# Designing a minibinder against a WD repeat-containing protein

The target is WD repeat-containing protein 90-like isoform X5, from Euteleostomi, possibly a single domain of it.

Target sequence: MGFGLQKEVLFYSLLQKQVVEKIPLPYFATSLSLSPAACVLAVGFNEHLLRLIDRTAKTEQDYAGHDDAVGLCRFTPSGRRLFTASFNEILVWEVQSR

Starting design: GSPSDLEKNGEFFALTPVQDKKDPTKENVAVAIKDKDGNYIAEFTIPLNISKKELEKTVNRVLPYVSKEMREAIVDLLMEILKEIRKAKQ

Here is the predicted structure of the unmutated complex.
Amino acid sequence: MGFGLQKEVLFYSLLQKQVVEKIPLPYFATSLSLSPAACVLAVGFNEHLLRLIDRTAKTEQDYAGHDDAVGLCRFTPSGRRLFTASFNEILVWEVQSR
Amino acid sequence: GSPSDLEKNGEFFALTPVQDKKDPTKENVAVAIKDKDGNYIAEFTIPLNISKKELEKTVNRVLPYVSKEMREAIVDLLMEILKEIRKAKQ
């Protein structure tokens, strides 16, 4: 027996009481953050990769600036900046989508 | 403008399986929560098979400034979601 988890992000709506969106990922994530309006999703990966997913525009952008797994993501309150961290780095990203 | 039905984003959970670099065989789930007012955003990781009691401890720890009623609702909802994920995973 084995537990096989899907490489995806599930969005569950409290209003509809069901999963309303599934976003496939290329690898298993190591971190996850939502922008203030939850329009943008940040996903960190062991592969030293950060992916930003704009749920409104339905676009994805990948960033390879970290030298280790991206274990933490946090949007600023405005959503205009994103802080990401690996074991020994903190990077700040400008989020182009408003 | 005023957000759409997605304005309930503060009543909205994003969940994804995560791989632990030290133990990639663990089945853990990262959870991102935003309350409806955007005042409390929590990101935390839990085992897929977490017990309700342990989930309560985690939620109380990561959302200490959220009301007890809201923490209880979050726990109950997350247990429901994890149950559905576990059922799909056979």
């Amino acid at each position: 027996m084995g537990f096989g988890l899907q490489k995806e992000v599930l969005f569950y709506s409290l209003l509809q009481k069901q999963v309303v969106e599934k976003i496939p990922l290329p690898y298993f994530a190591t971190s996850l953050s939502l922008s203030p309006a939850a329009c943008v999703l940040a996903v960190g990966f062991n592969e030293h990769l950060l992916r930003l997913i704009d749920r409104t525009a339905k676009t994805e952008q990948d960033y390879a600036g970290h030298d280790d797994a991206v274990g933490l993501c946090r949007f600023t309150p405005s959503g205009r900046r994103l802080f990401t961290a690996s074991f020994n780095e903190i990077l700040v990203w400008e989020v182009q989508s408003r | 403008g005023s957000p759409s039905d997605l304005e309930k984003n503060g009543e909205f959970f994003a969940l994804t399986p995560v791989q632990d670099k030290k133990d990639p065989t663990k089945e853990n789930v990262a959870v991102a929560i935003k309350d409806k007012d955007g005042n409390y955003i929590a990101e935390f990781t839990i085992p897929l098979n977490i017990s309700k009691k342990e989930l309560e401890k985690t939620v109380n720890r990561v959302l200490p400034y959220v009301s007890k009623e809201m923490r209880e609702a979050i726990v109950d909802l997350l247990m429901e979601i994890l149950k559905e994920i576990r059922k799909a995973k056979q």

The 90-residue binder lays its first strand alongside the target's, with backbone hydrogen bonds from binder Glu11, Phe13 and Leu15 to target Leu14, Tyr12 and Leu10. The binder's second strand covers target Leu32, Leu34 and Pro36, while its third helix rests on target Leu5, Leu10, Tyr12 and Leu14.

All structures and binding effects described here are predicted by computation, not measured. Each step mutates the parent sequence, the best binder so far, and is compared with it.

Step 1. T16V is predicted to bind worse. In the first strand, binder Thr16 hydrogen-bonds to the backbone of target Glu8 and packs against target Val9 and Leu32. Valine has a similar shape but no hydroxyl, and the variant has no reliable pose, suggesting that the hydrogen bond matters. Threonine stays.

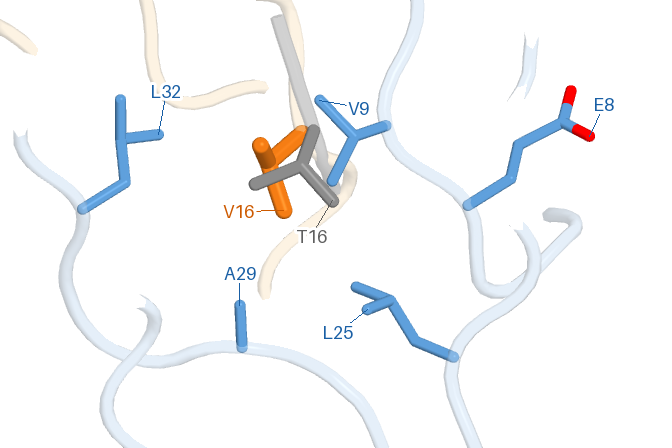
T16V near target Glu8, Val9 and Leu32, with the old side chain gray, the new one orange and target residues blue. Throughout, dashed lines are the polar contacts of just the one model drawn; some don't hold up in repeat predictions, and the text doesn't count them.

Step 2. K89R leaves predicted binding about the same. Binder Lys89, in the third helix, lies against target Leu5. Arginine is also long and positive, but the variant's placement is too uncertain to compare contacts. Lysine is kept.

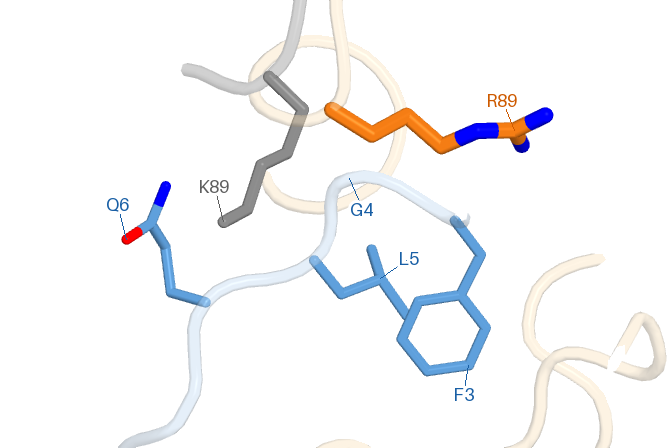
K89R near target Phe3 and Leu5.

Step 3. Y40V is predicted to destabilize the complex. Binder Tyr40 sits in a loop with no steady hold on the target, and the valine variant cannot be placed with confidence. The contacts do not explain the loss, and the parent sequence stands.

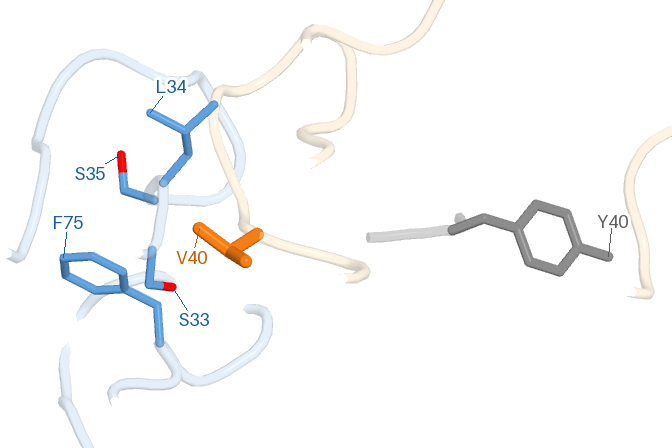
Y40V near target Leu34 and Ser35, with the variant laid onto the earlier design's pose.

Step 4. With E43D, predicted binding is essentially unchanged. Binder Glu43, in the third strand, only grazes target Leu32, Ser33 and Cys73. The shorter aspartate hydrogen-bonds to target Ser33 and forms a salt bridge with target Arg74. These bonds bring no net gain, perhaps because polar groups must shed water to form them. Glutamate remains.

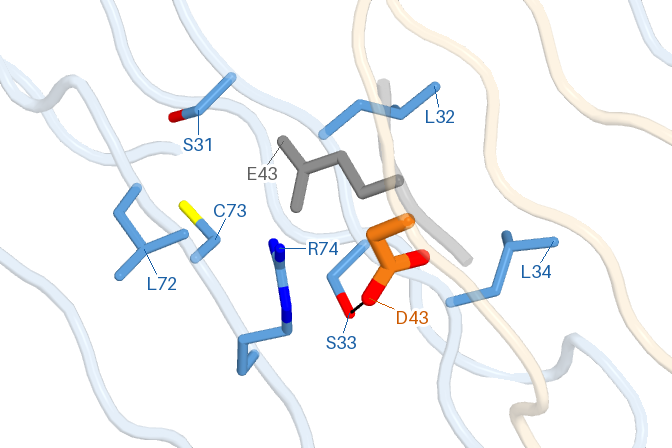
E43D near target Ser33 and Arg74.

Step 5. The F13Y variant is predicted to bind worse. Binder Phe13, in the first strand, pairs with target Tyr12 through its backbone. Tyrosine adds only a hydroxyl, yet no dependable pose emerges. The ring's surroundings may disfavor a polar tip, and phenylalanine is retained.

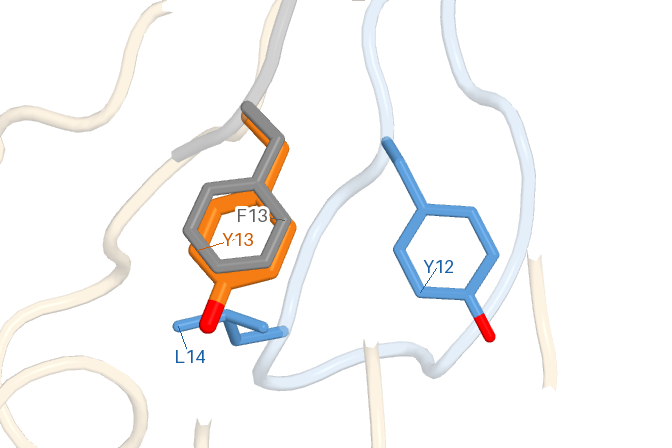
F13Y near target Tyr12 and Leu14.

Step 6. Together, E11G and K34L are predicted to bind far better. Binder loop residue 11 loses its packing on target Leu14 but keeps the backbone hydrogen bond. In the binder's second strand, Lys34 lay on target Pro36, whereas the new leucine meets target Phe11 and Leu34. Binder Phe12 and Phe13 also gain packing on target Val20 and Tyr12, respectively. Leucine plausibly suits this nonpolar patch, and glycine may ease the approach to the first strand, but neither mutation is tested alone. Both enter the parent sequence.

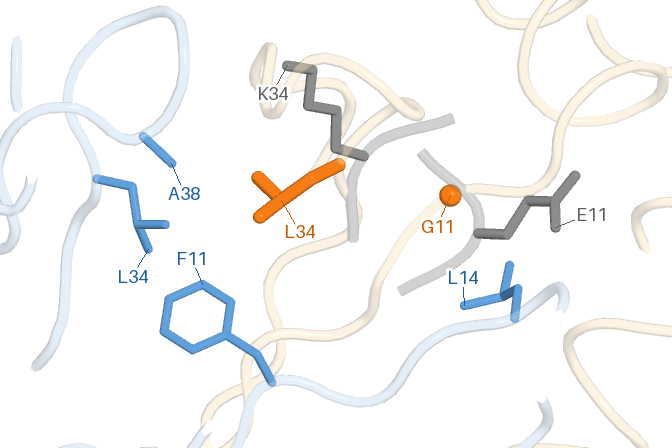
E11G and K34L near target Phe11, Leu14 and Leu34, with the old binder laid onto the new pose.

Step 7. Y40V, made in this new background, is predicted to stabilize the complex. Binder Tyr40 only brushes target Ala37, but valine packs against target Leu34. Binder Asn39 gains a hydrogen bond to the backbone of target Ala37, and binder Glu43 one to target Ser33. The reversal from step 3 suggests that valine helps only once the earlier pair has reshaped the interface. It is carried forward.

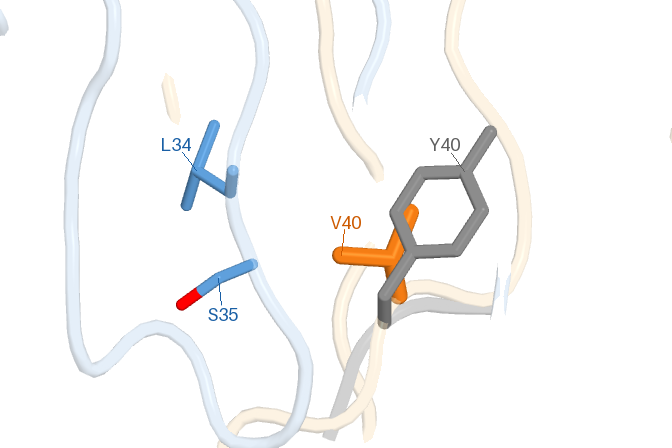
Y40V near target Leu34 and Ser35.

Step 8. L48Y makes little difference to predicted binding. Leucine and tyrosine at this binder loop position both pack against target Leu5, so the larger ring finds no new partner. Leucine stays.

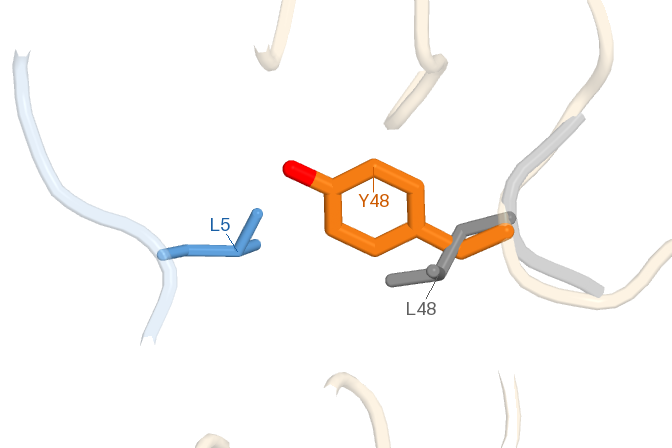
L48Y beside target Leu5.

Step 9. The combination of G11I and F13Y is predicted to bind worse. Both binder positions keep their backbone hydrogen bonds, and Ile11 adds packing on target Leu14. Binder Tyr13, however, loses the packing that phenylalanine made on target Tyr12 and Leu14. This agrees with step 5, although isoleucine's share cannot be separated. Neither is kept.

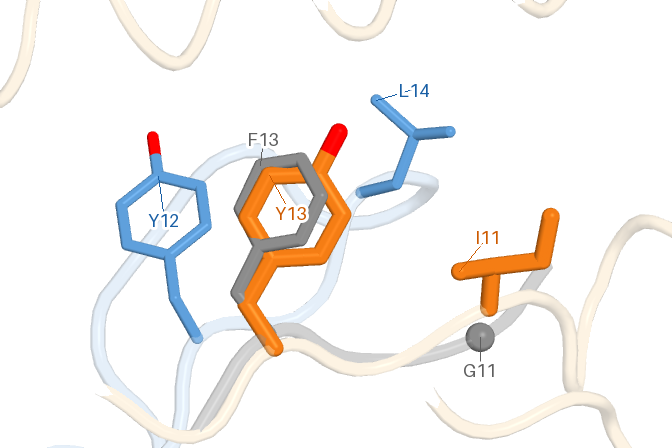
G11I and F13Y near target Tyr12 and Leu14.

Step 10. Q19G is predicted to bind about as well as the parent sequence. Glycine gives up this binder loop's packing on target Phe28 through residue 19 but preserves the backbone hydrogen bond to target Ala29. The glutamine side chain appears to add little, though it remains.

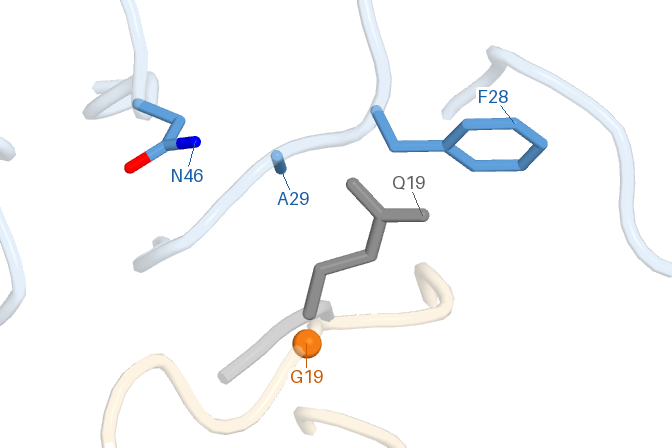
Q19G near target Phe28 and Ala29.

Step 11. Pairing K21E with M70L has no clear effect on predicted binding. Binder loop residue Lys21 packs on target Asn46 and forms a salt bridge with target Asp68, while glutamate merely skims target Ala69. In the binder's third helix, leucine loses Met70's faint contact with target Leu14. The salt bridge seems dispensable, unless the mutations offset each other. Neither is adopted.

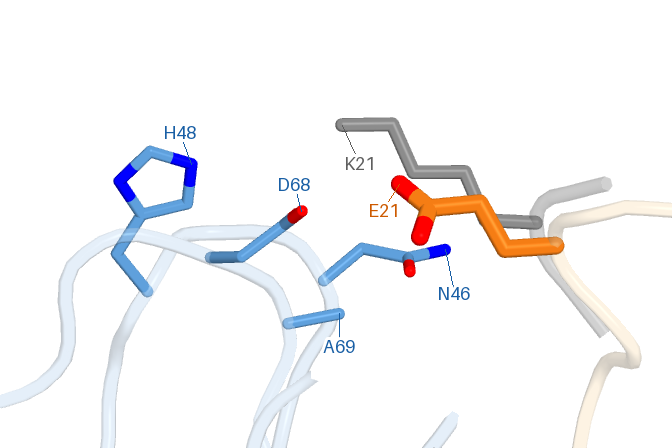
K21E near target Asn46, Asp68 and Ala69.

Step 12. Predicted binding holds steady with K22Y. Binder Lys22, in a loop, has no lasting target contact, and tyrosine just reaches target Asp68 and Phe87, probably burying too little surface to matter. Lysine is retained.

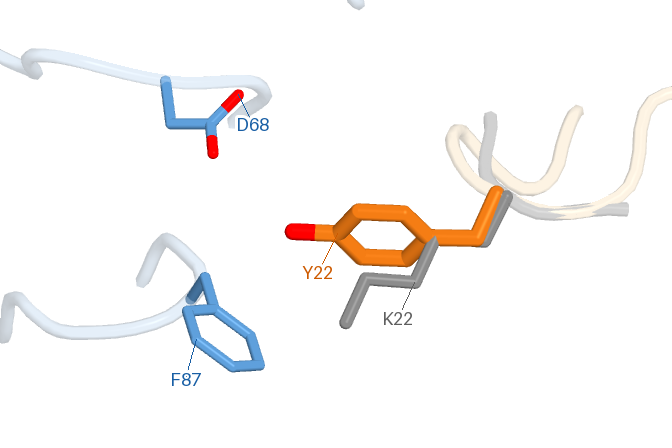
K22Y near target Asp68 and Phe87.

Step 13. V40I is predicted to destabilize the complex. Isoleucine still packs against target Leu34, but binder Ala14 loses contact with that residue, and binder Asn39 loses its hydrogen bond to target Ala37. The extra carbon may push the surfaces apart, consistent with valine's advantage over tyrosine in step 7. Valine stays.

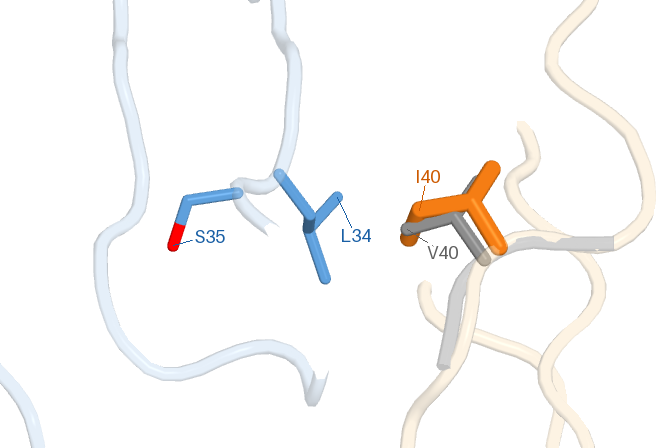
V40I near target Leu34 and Ser35.

Step 14. V18T is about neutral for predicted binding. In the binder's first strand, both of these branched side chains pack on target Ala29 and Thr30. The site apparently tolerates a hydroxyl without rewarding it, and valine is kept.

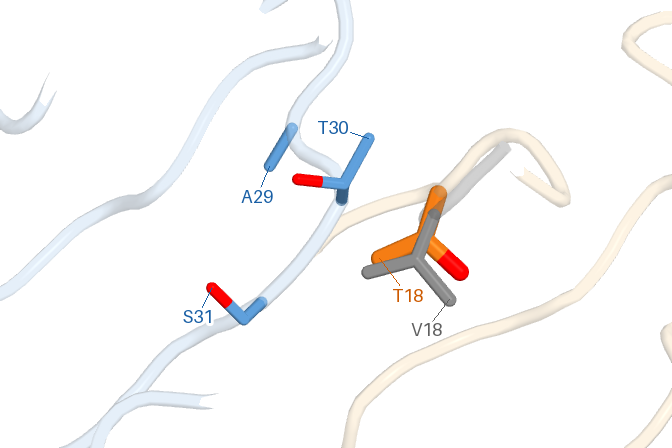
V18T near target Ala29 and Thr30.

Step 15. After E27D, predicted binding is much as before. Binder loop residue Glu27 packs on target Leu5, which the shorter aspartate hardly reaches. This contact seems to count for little, and the parent sequence stands.

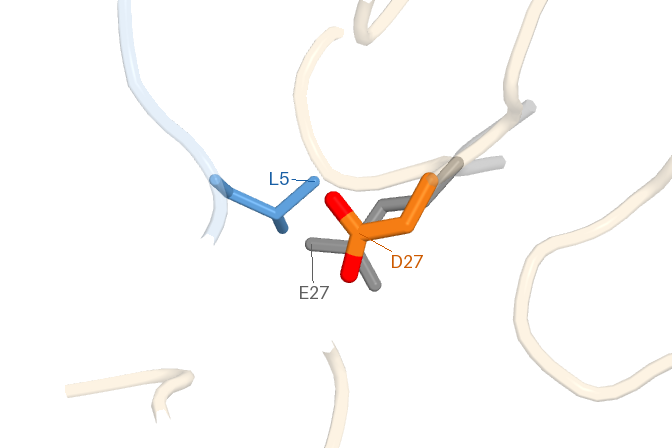
E27D beside target Leu5.

Step 16. E27F with N39Y yields no appreciable change in predicted binding. Binder Phe27 keeps the contact with target Leu5 and adds target Phe28. Binder Tyr39 trades asparagine's hydrogen bond to target Ala37 for packing on target Pro36. Gains and losses in these loops may cancel, and neither mutation is kept.

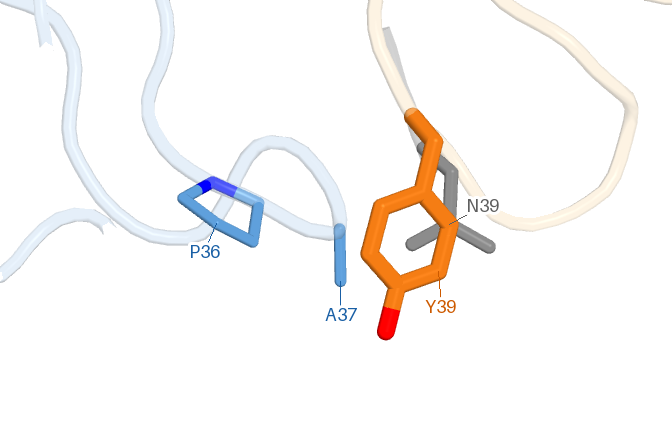
N39Y near target Pro36 and Ala37.

Step 17. L6S is predicted to bind better. Binder Leu6, in the first helix, scarcely meets target Leu14, and serine makes no steady contact. Elsewhere, binder Ala32 regains target Leu34, and binder Leu34 shifts from target Phe11 toward Ala37 and Ala38. Those shifts also occur in step 9, so they do not explain the gain, which may be indirect. Serine joins the parent sequence.

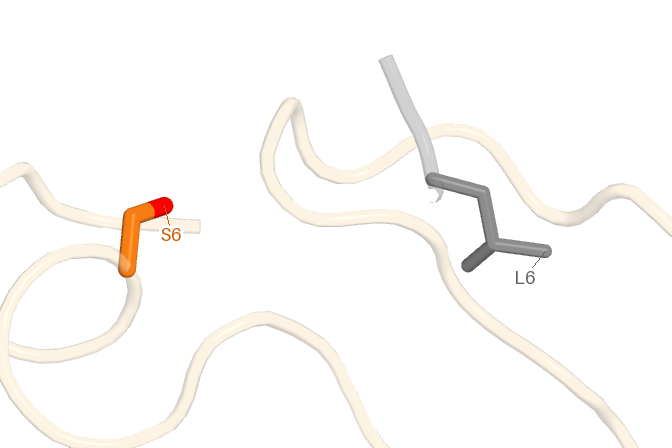
L6S, with the old binder laid onto the new pose and no target residue close enough to be drawn.

Step 18. Q19P is predicted to bind much like the parent sequence. Proline keeps the packing on target Phe28 but, lacking an amide hydrogen, loses the backbone bond to target Ala29. With step 10, this suggests that binder residue 19 can spare either interaction. Glutamine remains.

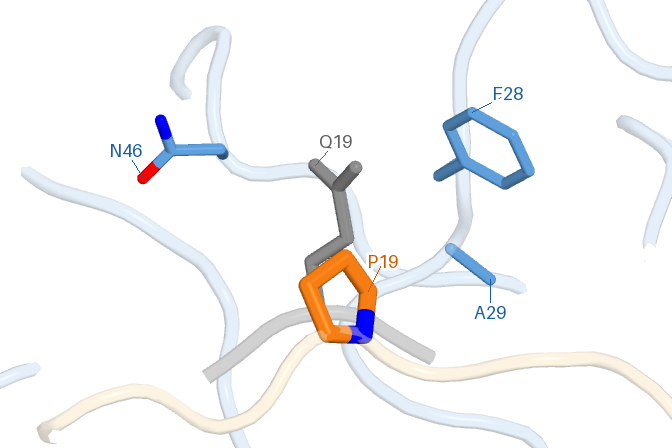
Q19P near target Phe28 and Ala29.

The best design comes from step 17 and carries L6S, E11G, K34L and Y40V. It is predicted to bind far better than the starting design, with a confidently modelled interface.

Final design: GSPSDSEKNGGFFALTPVQDKKDPTKENVAVAILDKDGNVIAEFTIPLNISKKELEKTVNRVLPYVSKEMREAIVDLLMEILKEIRKAKQ

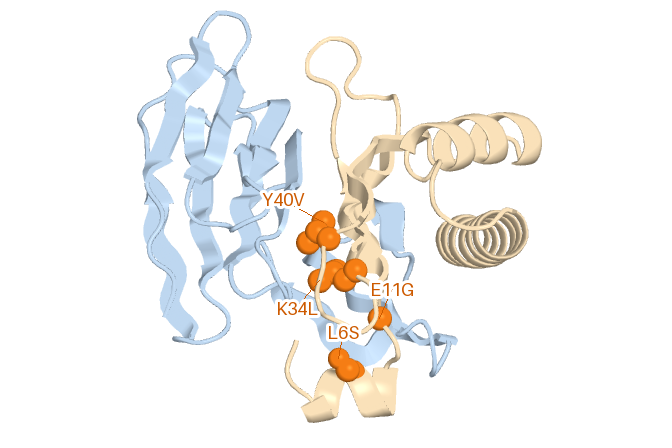
The whole final complex, with the target pale blue, the binder pale orange and side chains that differ from the start as orange spheres.

The predictions favor a binder that pairs its backbone with target Leu10, Tyr12 and Leu14 and covers the nonpolar surface around target Phe11 and Leu34. Along the binder's pairing strand, they favor phenylalanine at 13, against target Tyr12 and Leu14, and threonine at 16, whose hydroxyl reaches the backbone of target Glu8. Glycine at binder position 11 and leucine at 34 are favored as a pair. With those in place, position 40 needs a compact nonpolar side chain, valine, against target Leu34, and position 6 does better with serine than leucine.

The predictions argue against tyrosine at binder position 13, valine at 16, and anything tested that is bulkier than valine at 40 once that pair is present. Binder positions 18, 19, 22, 27 and 48 tolerate the substitutions tried, but extra aromatic bulk at the interface's edges and a new salt bridge to target Arg74 bring no predicted advantage.